The starting design is a 66-residue minibinder that rests two helices against a mostly loop-built surface of its target, an Lcl C-terminal domain-containing protein from Thiothrix.

Target: MNKLAWVLTLILTPIYALANYQPCKIGLITETTPSSQFTDNQDGTVTDLKTKLIWKKCAEGQRWEASSNSCLVGDGTVIQYNWREALELANTTNSSGGFAGSVNWRLPNIKELSSIIENACYGPAINLSVFPSTPAGIFWSATPYIGGNEYAWSVRFNYGQNSMNYKYDYYFARLVRDPN

Starting binder: SLLKKLRKEFYEDVTELKKEAEDEEEADIWFNKIKNIFVAQGKELGIDPKIMKKIAEEVIEEVKNQ

Here is the predicted structure of the unmutated complex.
């Protein structure tokens, strides 16, 4: 009886820990996106009370599941886009029925995308309670890089820093909208 | 001076991050993150980012060599 209970506990604990590992130093580094800053709209979106922006909870290519309020990867891959495709993604979304009752989605500019970096965490540098299953990778912004036509600004959510990246490379995207 | 105060506070943060890191690789990740935060803090205060970056790199190197 006791040995079986112990074994089951150990198996569950390691699996759970590995699936959700994200190093955070809350207490040493001030949280920049505490969960209290967001209202979960329960429709696959969150409202950022600081910026008033409304974000999709899931990265593009993931599917929001209402019953679990989680972001699912369909065929095991999260879709990546070159910069032109990322800019056009919002139009595709809006013209095909929108999302969560809205048709005014867009790719965020670099300031807006940077505003959801969580400085106290990495791997990814984002609040995973608000933006579940966010890949620890590069996300496009709508801001072109003035120093070179072939580059645009992005956020590296691996560690939470801005970078300019080659427009023809493939990275993730997350859509945002203005309040109504 | 303001720069001396900022440097001292940064040194304390770098020291604590080194103590709490599991290994040198993790420490280096945090050092780079806190360096970027320090540079951004200085920029908001009107301080040349190059000055802030130099201070951050000197402090990180100093703490790593202890």
């Amino acid at each position: 009886m006791n040995k079986l209970a112990w074994v089951l506990t150990l198996i569950l604990t390691p699996i759970y820990a590995l699936a959700n590992y994200q190093p955070c130093k809350i207490g040493l580094i001030t949280e920049t996106t505490p969960s209290s800053q967001f209202t979960d709209n329960q429709d696959g979106t969150v409202t950022d009370l600081k910026t008033k922006l409304i974000w999709k909870k899931c990265a593009e290519g993931q599917r929001w599941e209402a019953s679990s309020n989680s972001c699912l990867v369909g065929d095991g891959t999260v879709i990546q886009y070159n910069w032109r495709e990322a800019l056009e993604l919002a139009n595709t979304t809006n013209s095909s029925g929108g999302f969560a009752g809205s048709v005014n989605w867009r790719l965020p500019n670099i300031k807006e995308l940077s505003s959801i970096i969580e400085n106290a965490c990495y791997g990814p540098a984002i609040n995973l309670s608000v933006f579940p299953s966010t890949p620890a990778g590069i996300f496009w912004s709508a801001t072109p890089y003035i120093g070179g036509n072939e580059y645009a600004w992005s956020v590296r959510f691996n560690y939470g820093q801005n970078s300019m990246n080659y427009k023809y490379d493939y990275y993730f995207a997350r859509l945002v909208r203005d309040p109504n | 001076s303001l720069l001396k105060k900022l440097r001292k506070e940064f040194y304390e943060d770098v020291t604590e991050l080194k103590k709490e890191a599991e290994d040198e690789e993790e420490a280096d990740i945090w050092f780079n993150k806190i360096k970027n935060i320090f540079v951004a803090q200085g920029k908001e205060l009107g301080i040349d980012p190059k000055i802030m970056k130099k201070i951050a790199e000197e402090v990180i190197e100093e703490v790593k060599n202890q």

On binder helix 1, E16 lies against the target's L28, and L17 against K25 and L28. On helix 2, W30 nestles among target residues P23, C24, K25, I29, A120, C121 and Y122. The binder's own I29 meets Y122 and Y159, N32 hydrogen-bonds to Q161, K33 bonds to the backbone of C121 and Y159 while leaning on Y122, and I37 touches N119.

All structures and outcomes here are model predictions, untested by experiment. Substitutions always refer to the binder, and each mutant is compared with the working design, the best so far.

## Mutant 1: positions 32 and 33

N32→E with K33→M is predicted to be severely damaging, and no reliable pose emerges. Methionine cannot replace lysine's hydrogen bonds to the target backbone, while glutamate puts a charge where N32 met the target's Q161. Either could contribute.

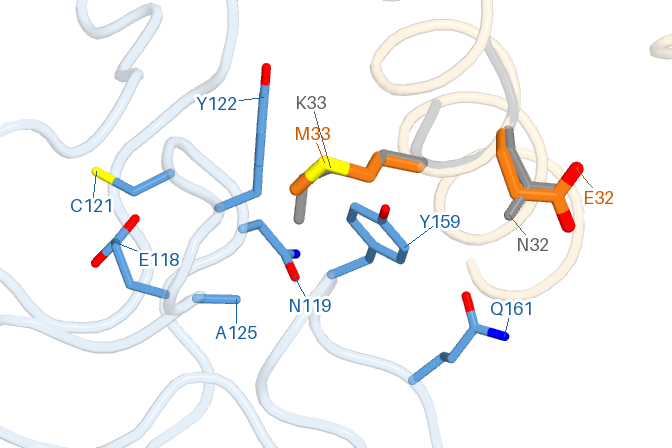
K33→M and N32→E overlaid on the earlier pose near target C121, Y159 and Q161, with old side chains gray, new ones orange and target residues blue. Dashes in these pictures mark polar contacts in a single prediction; the discussion ignores those that don't recur across predictions.

## Mutant 2: positions 20 and 29

E20→D with I29→M is computed to be unfavorable, leaving the placement uncertain. Aspartate shortens a side chain that only grazed the target's K25, and flexible methionine may fit the target's Y122 and Y159 less snugly than isoleucine.

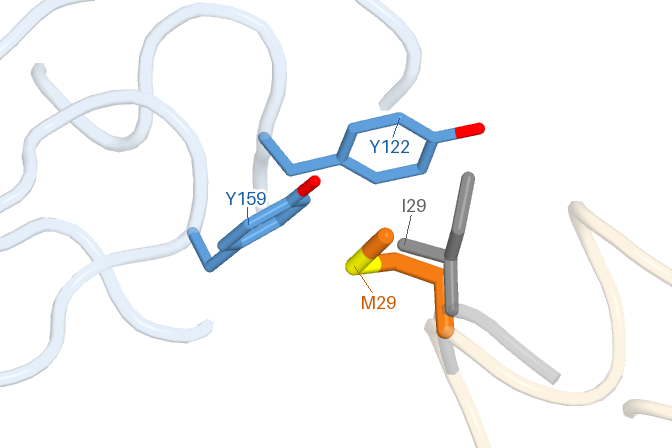
I29→M beside target Y122 and Y159.

## Mutant 3: positions 20 and 29 again

Pairing E20→R with I29→L is predicted to be damaging. Arginine would bring positive charge near the target's K25, and leucine reshapes the surface facing the tyrosines, but there is no dependable pose in which to check either idea.

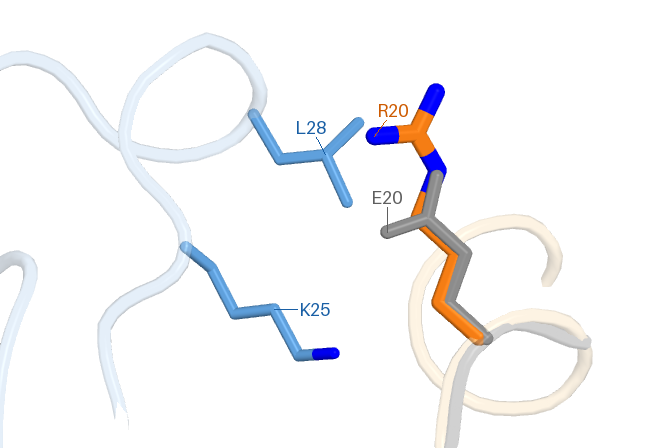
E20→R overlaid on the earlier pose near target K25 and L28.

## Mutant 4: positions 16, 20 and 36

Together, E16→L, E20→D and N36→K are computed to be unfavorable. Leucine looks a natural partner for the target's L28, yet the complex is poorly defined. E20 and N36 only brushed K25 and Q161, so the old contacts offer little explanation.

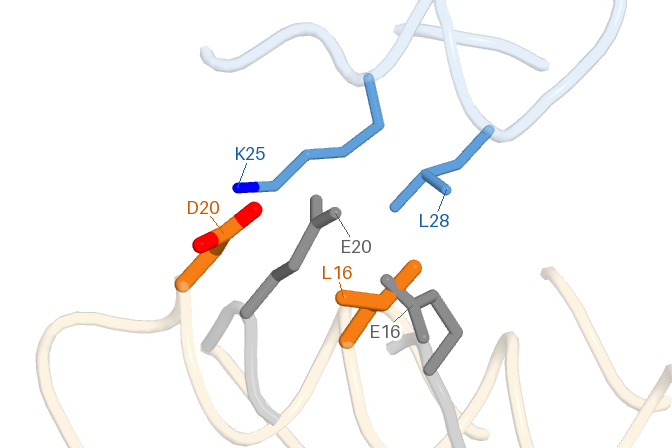
E20→D and E16→L near target K25 and L28.

## Mutant 5: positions 16 and 30

E16→L with W30→Y is predicted to be damaging, again without a clear pose. Tryptophan's double ring spans the target loops around C24 and C121, a space that smaller tyrosine may fill poorly. The change beside L28 could also matter.

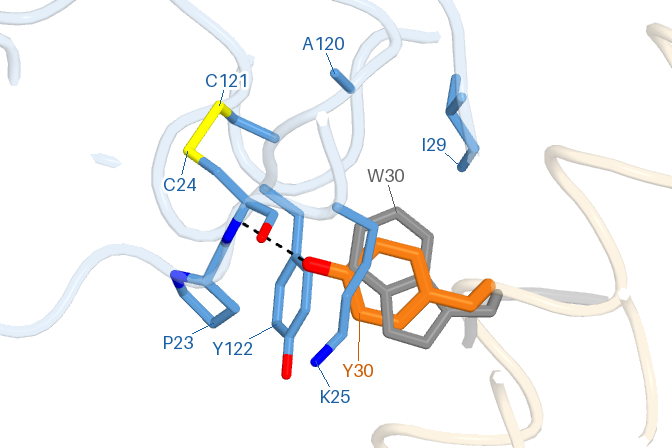
W30→Y among target P23, C24, K25, I29, A120, C121 and Y122.

## Mutant 6: positions 29 and 33

The combination of I29→V and K33→R is computed to be unfavorable, and its docking is unresolved. Valine offers the target's tyrosines less surface, while arginine's broad tip may suit the backbone oxygens of C121 and Y159 less well than lysine's compact one.

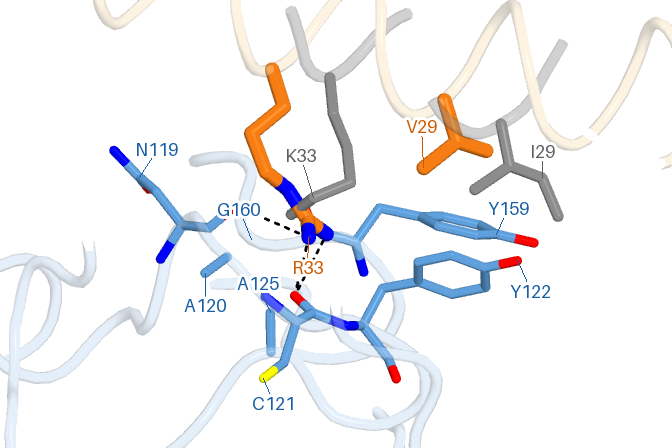
K33→R and I29→V near target C121, Y122 and Y159.

## Mutant 7: positions 37 and 40

I37→A with A40→V is predicted to be highly advantageous, and becomes the working design. Where I37 pressed against the target's N119, alanine only skims I29, T30 and N119. Position 40 has no lasting contact before or after.

Elsewhere, the binder's K33 gains packing and a backbone hydrogen bond with N119, and its E26 reaches the target's Y122. Removing bulk at 37 may let the helix settle better, though valine's share is not isolated.

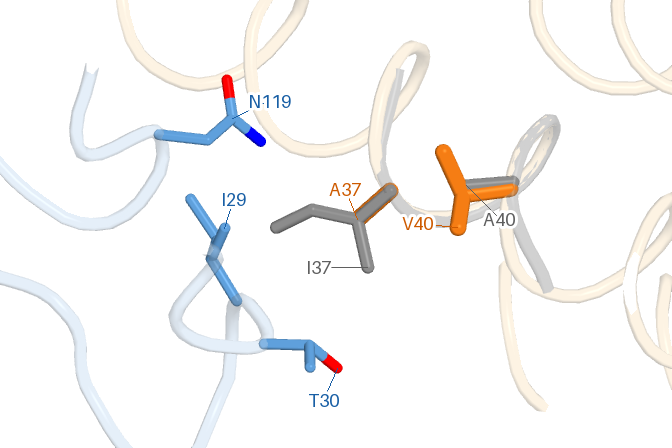
I37→A and A40→V, with the old binder overlaid on the new pose, alongside target I29, T30 and N119.

## Mutant 8: positions 16, 32 and 44

E16→Q, N32→D and E44→D are computed to be favorable as a group, and all are kept. Glutamine preserves the contact with the target's L28, perhaps sitting more comfortably there without a charge. Position 32 loses what had become a faint touch on Q161, and 44 stays clear of the target. The contacts do little to explain the gain.

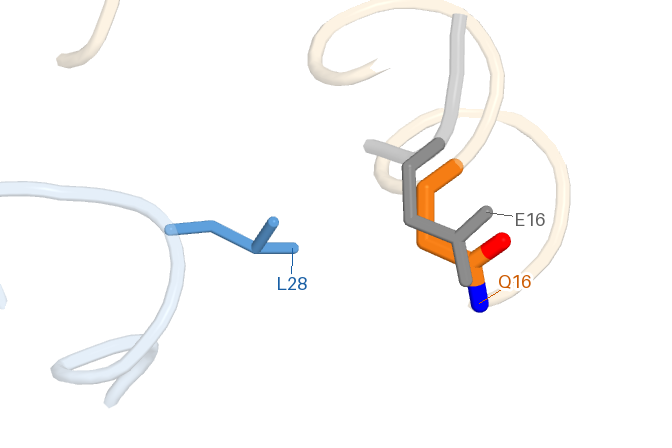
E16→Q beside target L28.

## Mutant 9: positions 4 and 33

K4→E with K33→Q is predicted to be advantageous, and both carry forward. Position 4 makes no lasting target contact. Glutamine still hydrogen-bonds to the backbone of the target's N119 and C121, but gives up Y159.

The binder's V40 now meets the target's T32, and D44 forms a salt bridge with K50, while the E26 contact with Y122 and the W30 contact with A120 lapse. The benefit may come from this small shift in seating.

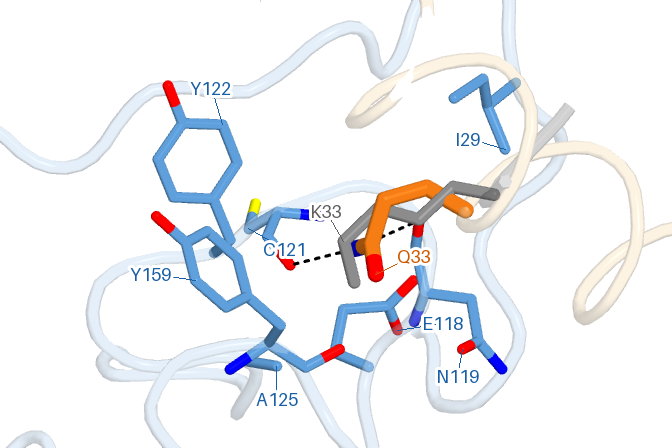
K33→Q near target N119, C121 and Y159.

## Mutant 10: positions 13 and 29

D13→E with I29→L is computed to be strongly unfavorable. Position 13 still touches the target's L28, and 29 still meets Y122 and Y159. With the same partners before and after, the contacts do not account for the loss.

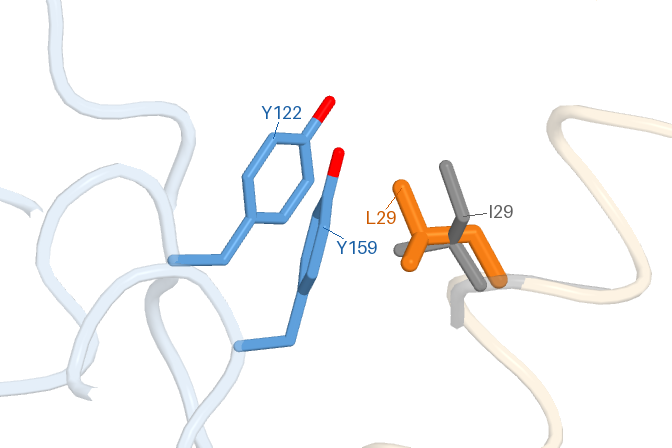
I29→L against target Y122 and Y159.

## Mutant 11: positions 33 and 37

Q33→Y with A37→M is predicted to be very damaging, and no trustworthy pose remains. A rigid ring replaces the glutamine that bonded to the target backbone, and methionine restores bulk near the target's N119. Crowding is a plausible cause.

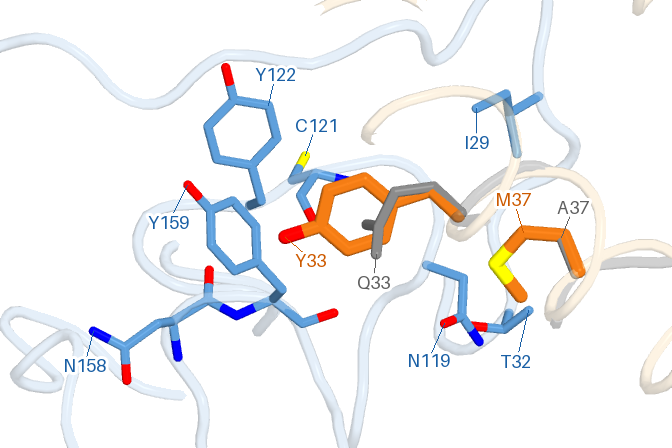
Q33→Y and A37→M overlaid on the earlier pose near target I29, T32, N119 and C121.

## Mutant 12: positions 17, 34 and 44

L17→A, I34→V and D44→S are computed to be sharply unfavorable, with no settled pose. The first two trim side chains covering the target's I29, and L17 also covered K25 and L28. Serine cannot keep the salt bridge to K50. These possible costs cannot be separated.

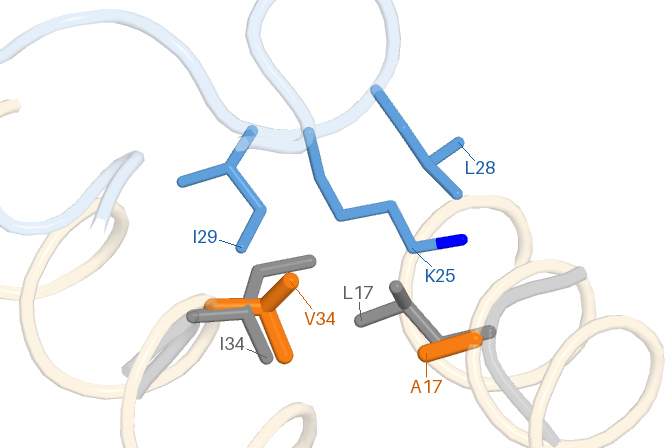
L17→A and I34→V overlaid on the earlier pose near target K25, L28 and I29.

## Mutant 13: positions 29, 32 and 40

The trio I29→L, D32→E and V40→I is predicted to be damaging. Leucine keeps the target's tyrosines, isoleucine keeps T32, and only a fleeting contact with Q161 goes. Every mutant carrying L29 has fared worse, hinting that side-chain shape matters there, although it never changes alone.

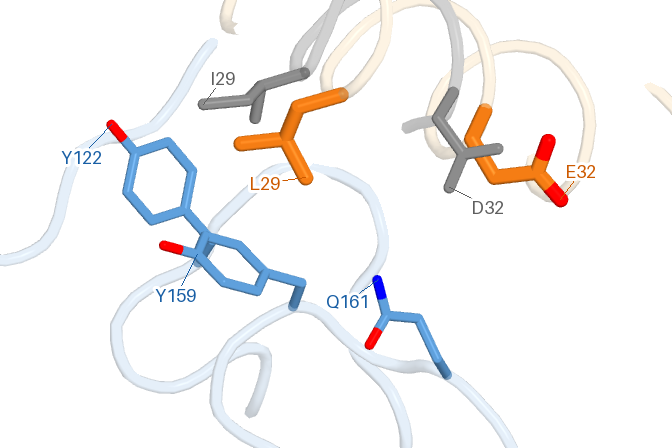
I29→L and D32→E near target Y122, Y159 and Q161.

## Mutant 14: positions 33 and 34

Q33→K with I34→A is computed to be favorable, and this becomes the working design. Lysine lies along the target's N119 and again bonds to the backbone of C121 and Y159. Alanine still touches the target's I29, and the binder's W30 picks up A120 and C121.

A smaller residue at 34 may let its neighbors sit closer. Since mutant 9 improved while removing this lysine, the better choice at 33 may depend on its surroundings.

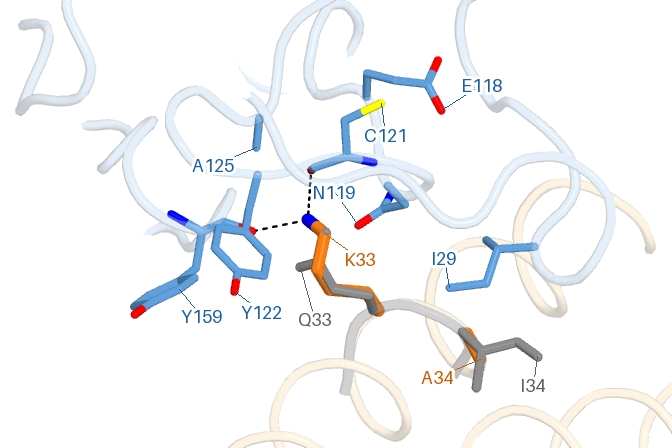
Q33→K and I34→A near target I29, N119, C121 and Y159.

## Mutant 15: positions 20, 33 and 44

E20→D, K33→R and D44→P are predicted to be heavily damaging. E20 by now has a salt bridge to the target's K25, which shorter aspartate loses. Proline removes the bridge to K50 and may distort the helix. Arginine adds hydrogen bonds to E118 and N119, but the binder's W30 loses A120. Extra hydrogen bonds do not rescue this combination.

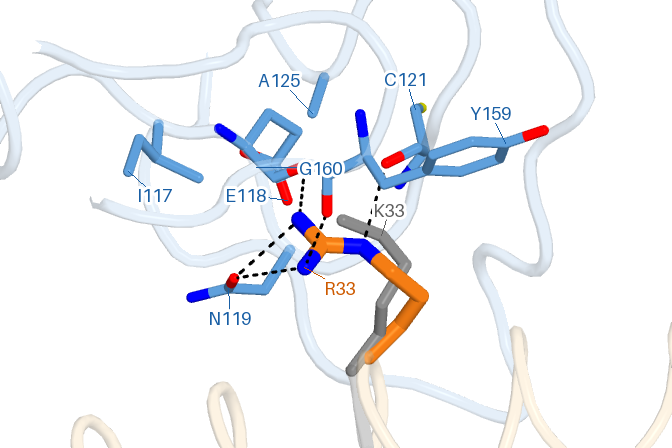
K33→R near target E118, N119, C121 and Y159.

## Mutant 16: positions 20 and 33

E20→L with K33→H is computed to be strongly unfavorable. Histidine bonds to the backbone of the target's N119, C121 and Y159 and touches Y122, but leucine cannot pair with the charge on K25. As in mutant 15, that salt bridge and the W30 contact with A120 both disappear, and either loss may matter.

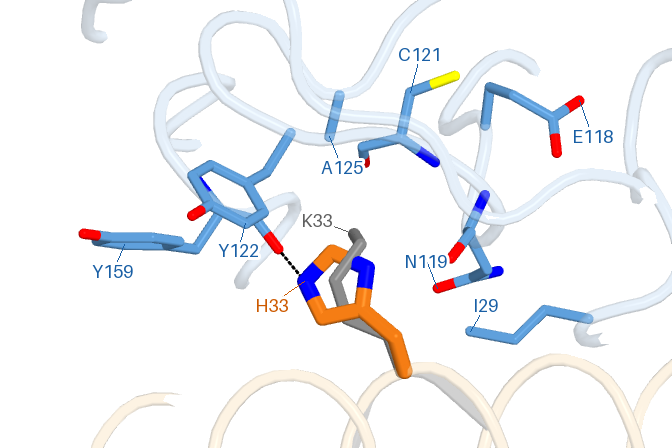
K33→H near target N119, C121, Y122 and Y159.

## Mutant 17: positions 16, 17 and 34

Combining Q16→T, L17→F and A34→L is predicted to be severely damaging. Threonine no longer reaches the target's L28, while the larger residues at 17 and 34 keep their partners. The binder's K33 and N36 gain hydrogen bonds to N119, but its D13, W30 and V40 lose L28, C121 and T32, respectively. Added bulk over the target's I29 may push the helices out of position.

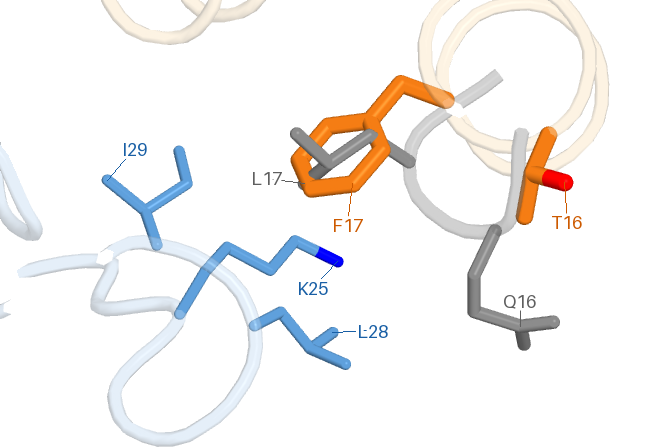
L17→F and Q16→T near target K25, L28 and I29.

## Mutant 18: positions 20, 30 and 41

E20→Y, W30→Y and Q41→S are computed to be highly unfavorable, leaving no credible pose. The salt bridge to the target's K25 is no longer possible, and the central ring shrinks, as in mutant 5. Q41 only grazed the target's T30, making it a less obvious suspect.

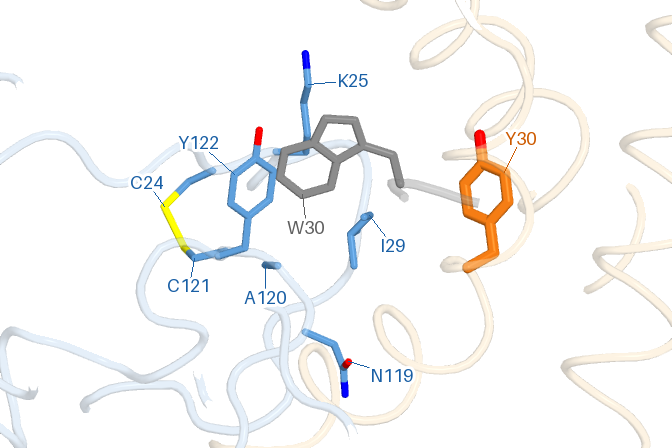
W30→Y overlaid on the earlier pose among target C24, K25, I29, A120, C121 and Y122.

## What the target wants

The best design overall is mutant 14, predicted to be far better than the start and to have a well-defined interface. It carries K4→E, E16→Q, N32→D, I34→A, I37→A, A40→V and E44→D.

Final binder: SLLEKLRKEFYEDVTQLKKEAEDEEEADIWFDKAKNAFVVQGKDLGIDPKIMKKIAEEVIEEVKNQ

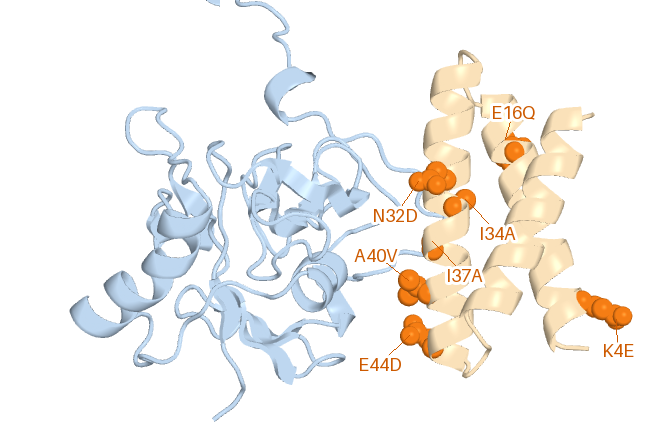
The final complex, with the target pale blue, the binder pale orange and side chains that differ from the start as orange spheres.

Because substitutions always came in groups, preferences at single positions are inferences. The predictions favor a hydrophobic center: binder W30 between the target's loops, I29 against Y122 and Y159, and L17 over the target's K25, L28 and I29. At binder position 33, they favor a slender hydrogen-bond donor that reaches the target backbone around C121, with lysine in the best design and glutamine also workable.

Around that center, they favor small alanines at binder positions 34 and 37, D13 and Q16 beside the target's L28, and V40 against T32. The acidic binder residues E20 and D44 complement the target's K25 and K50.

The changes to avoid, on these predictions, are shrinking the binder's W30, replacing its I29 or L17, putting arginine, methionine or a ring at 33, restoring bulk at 34 or 37, and giving up either salt bridge.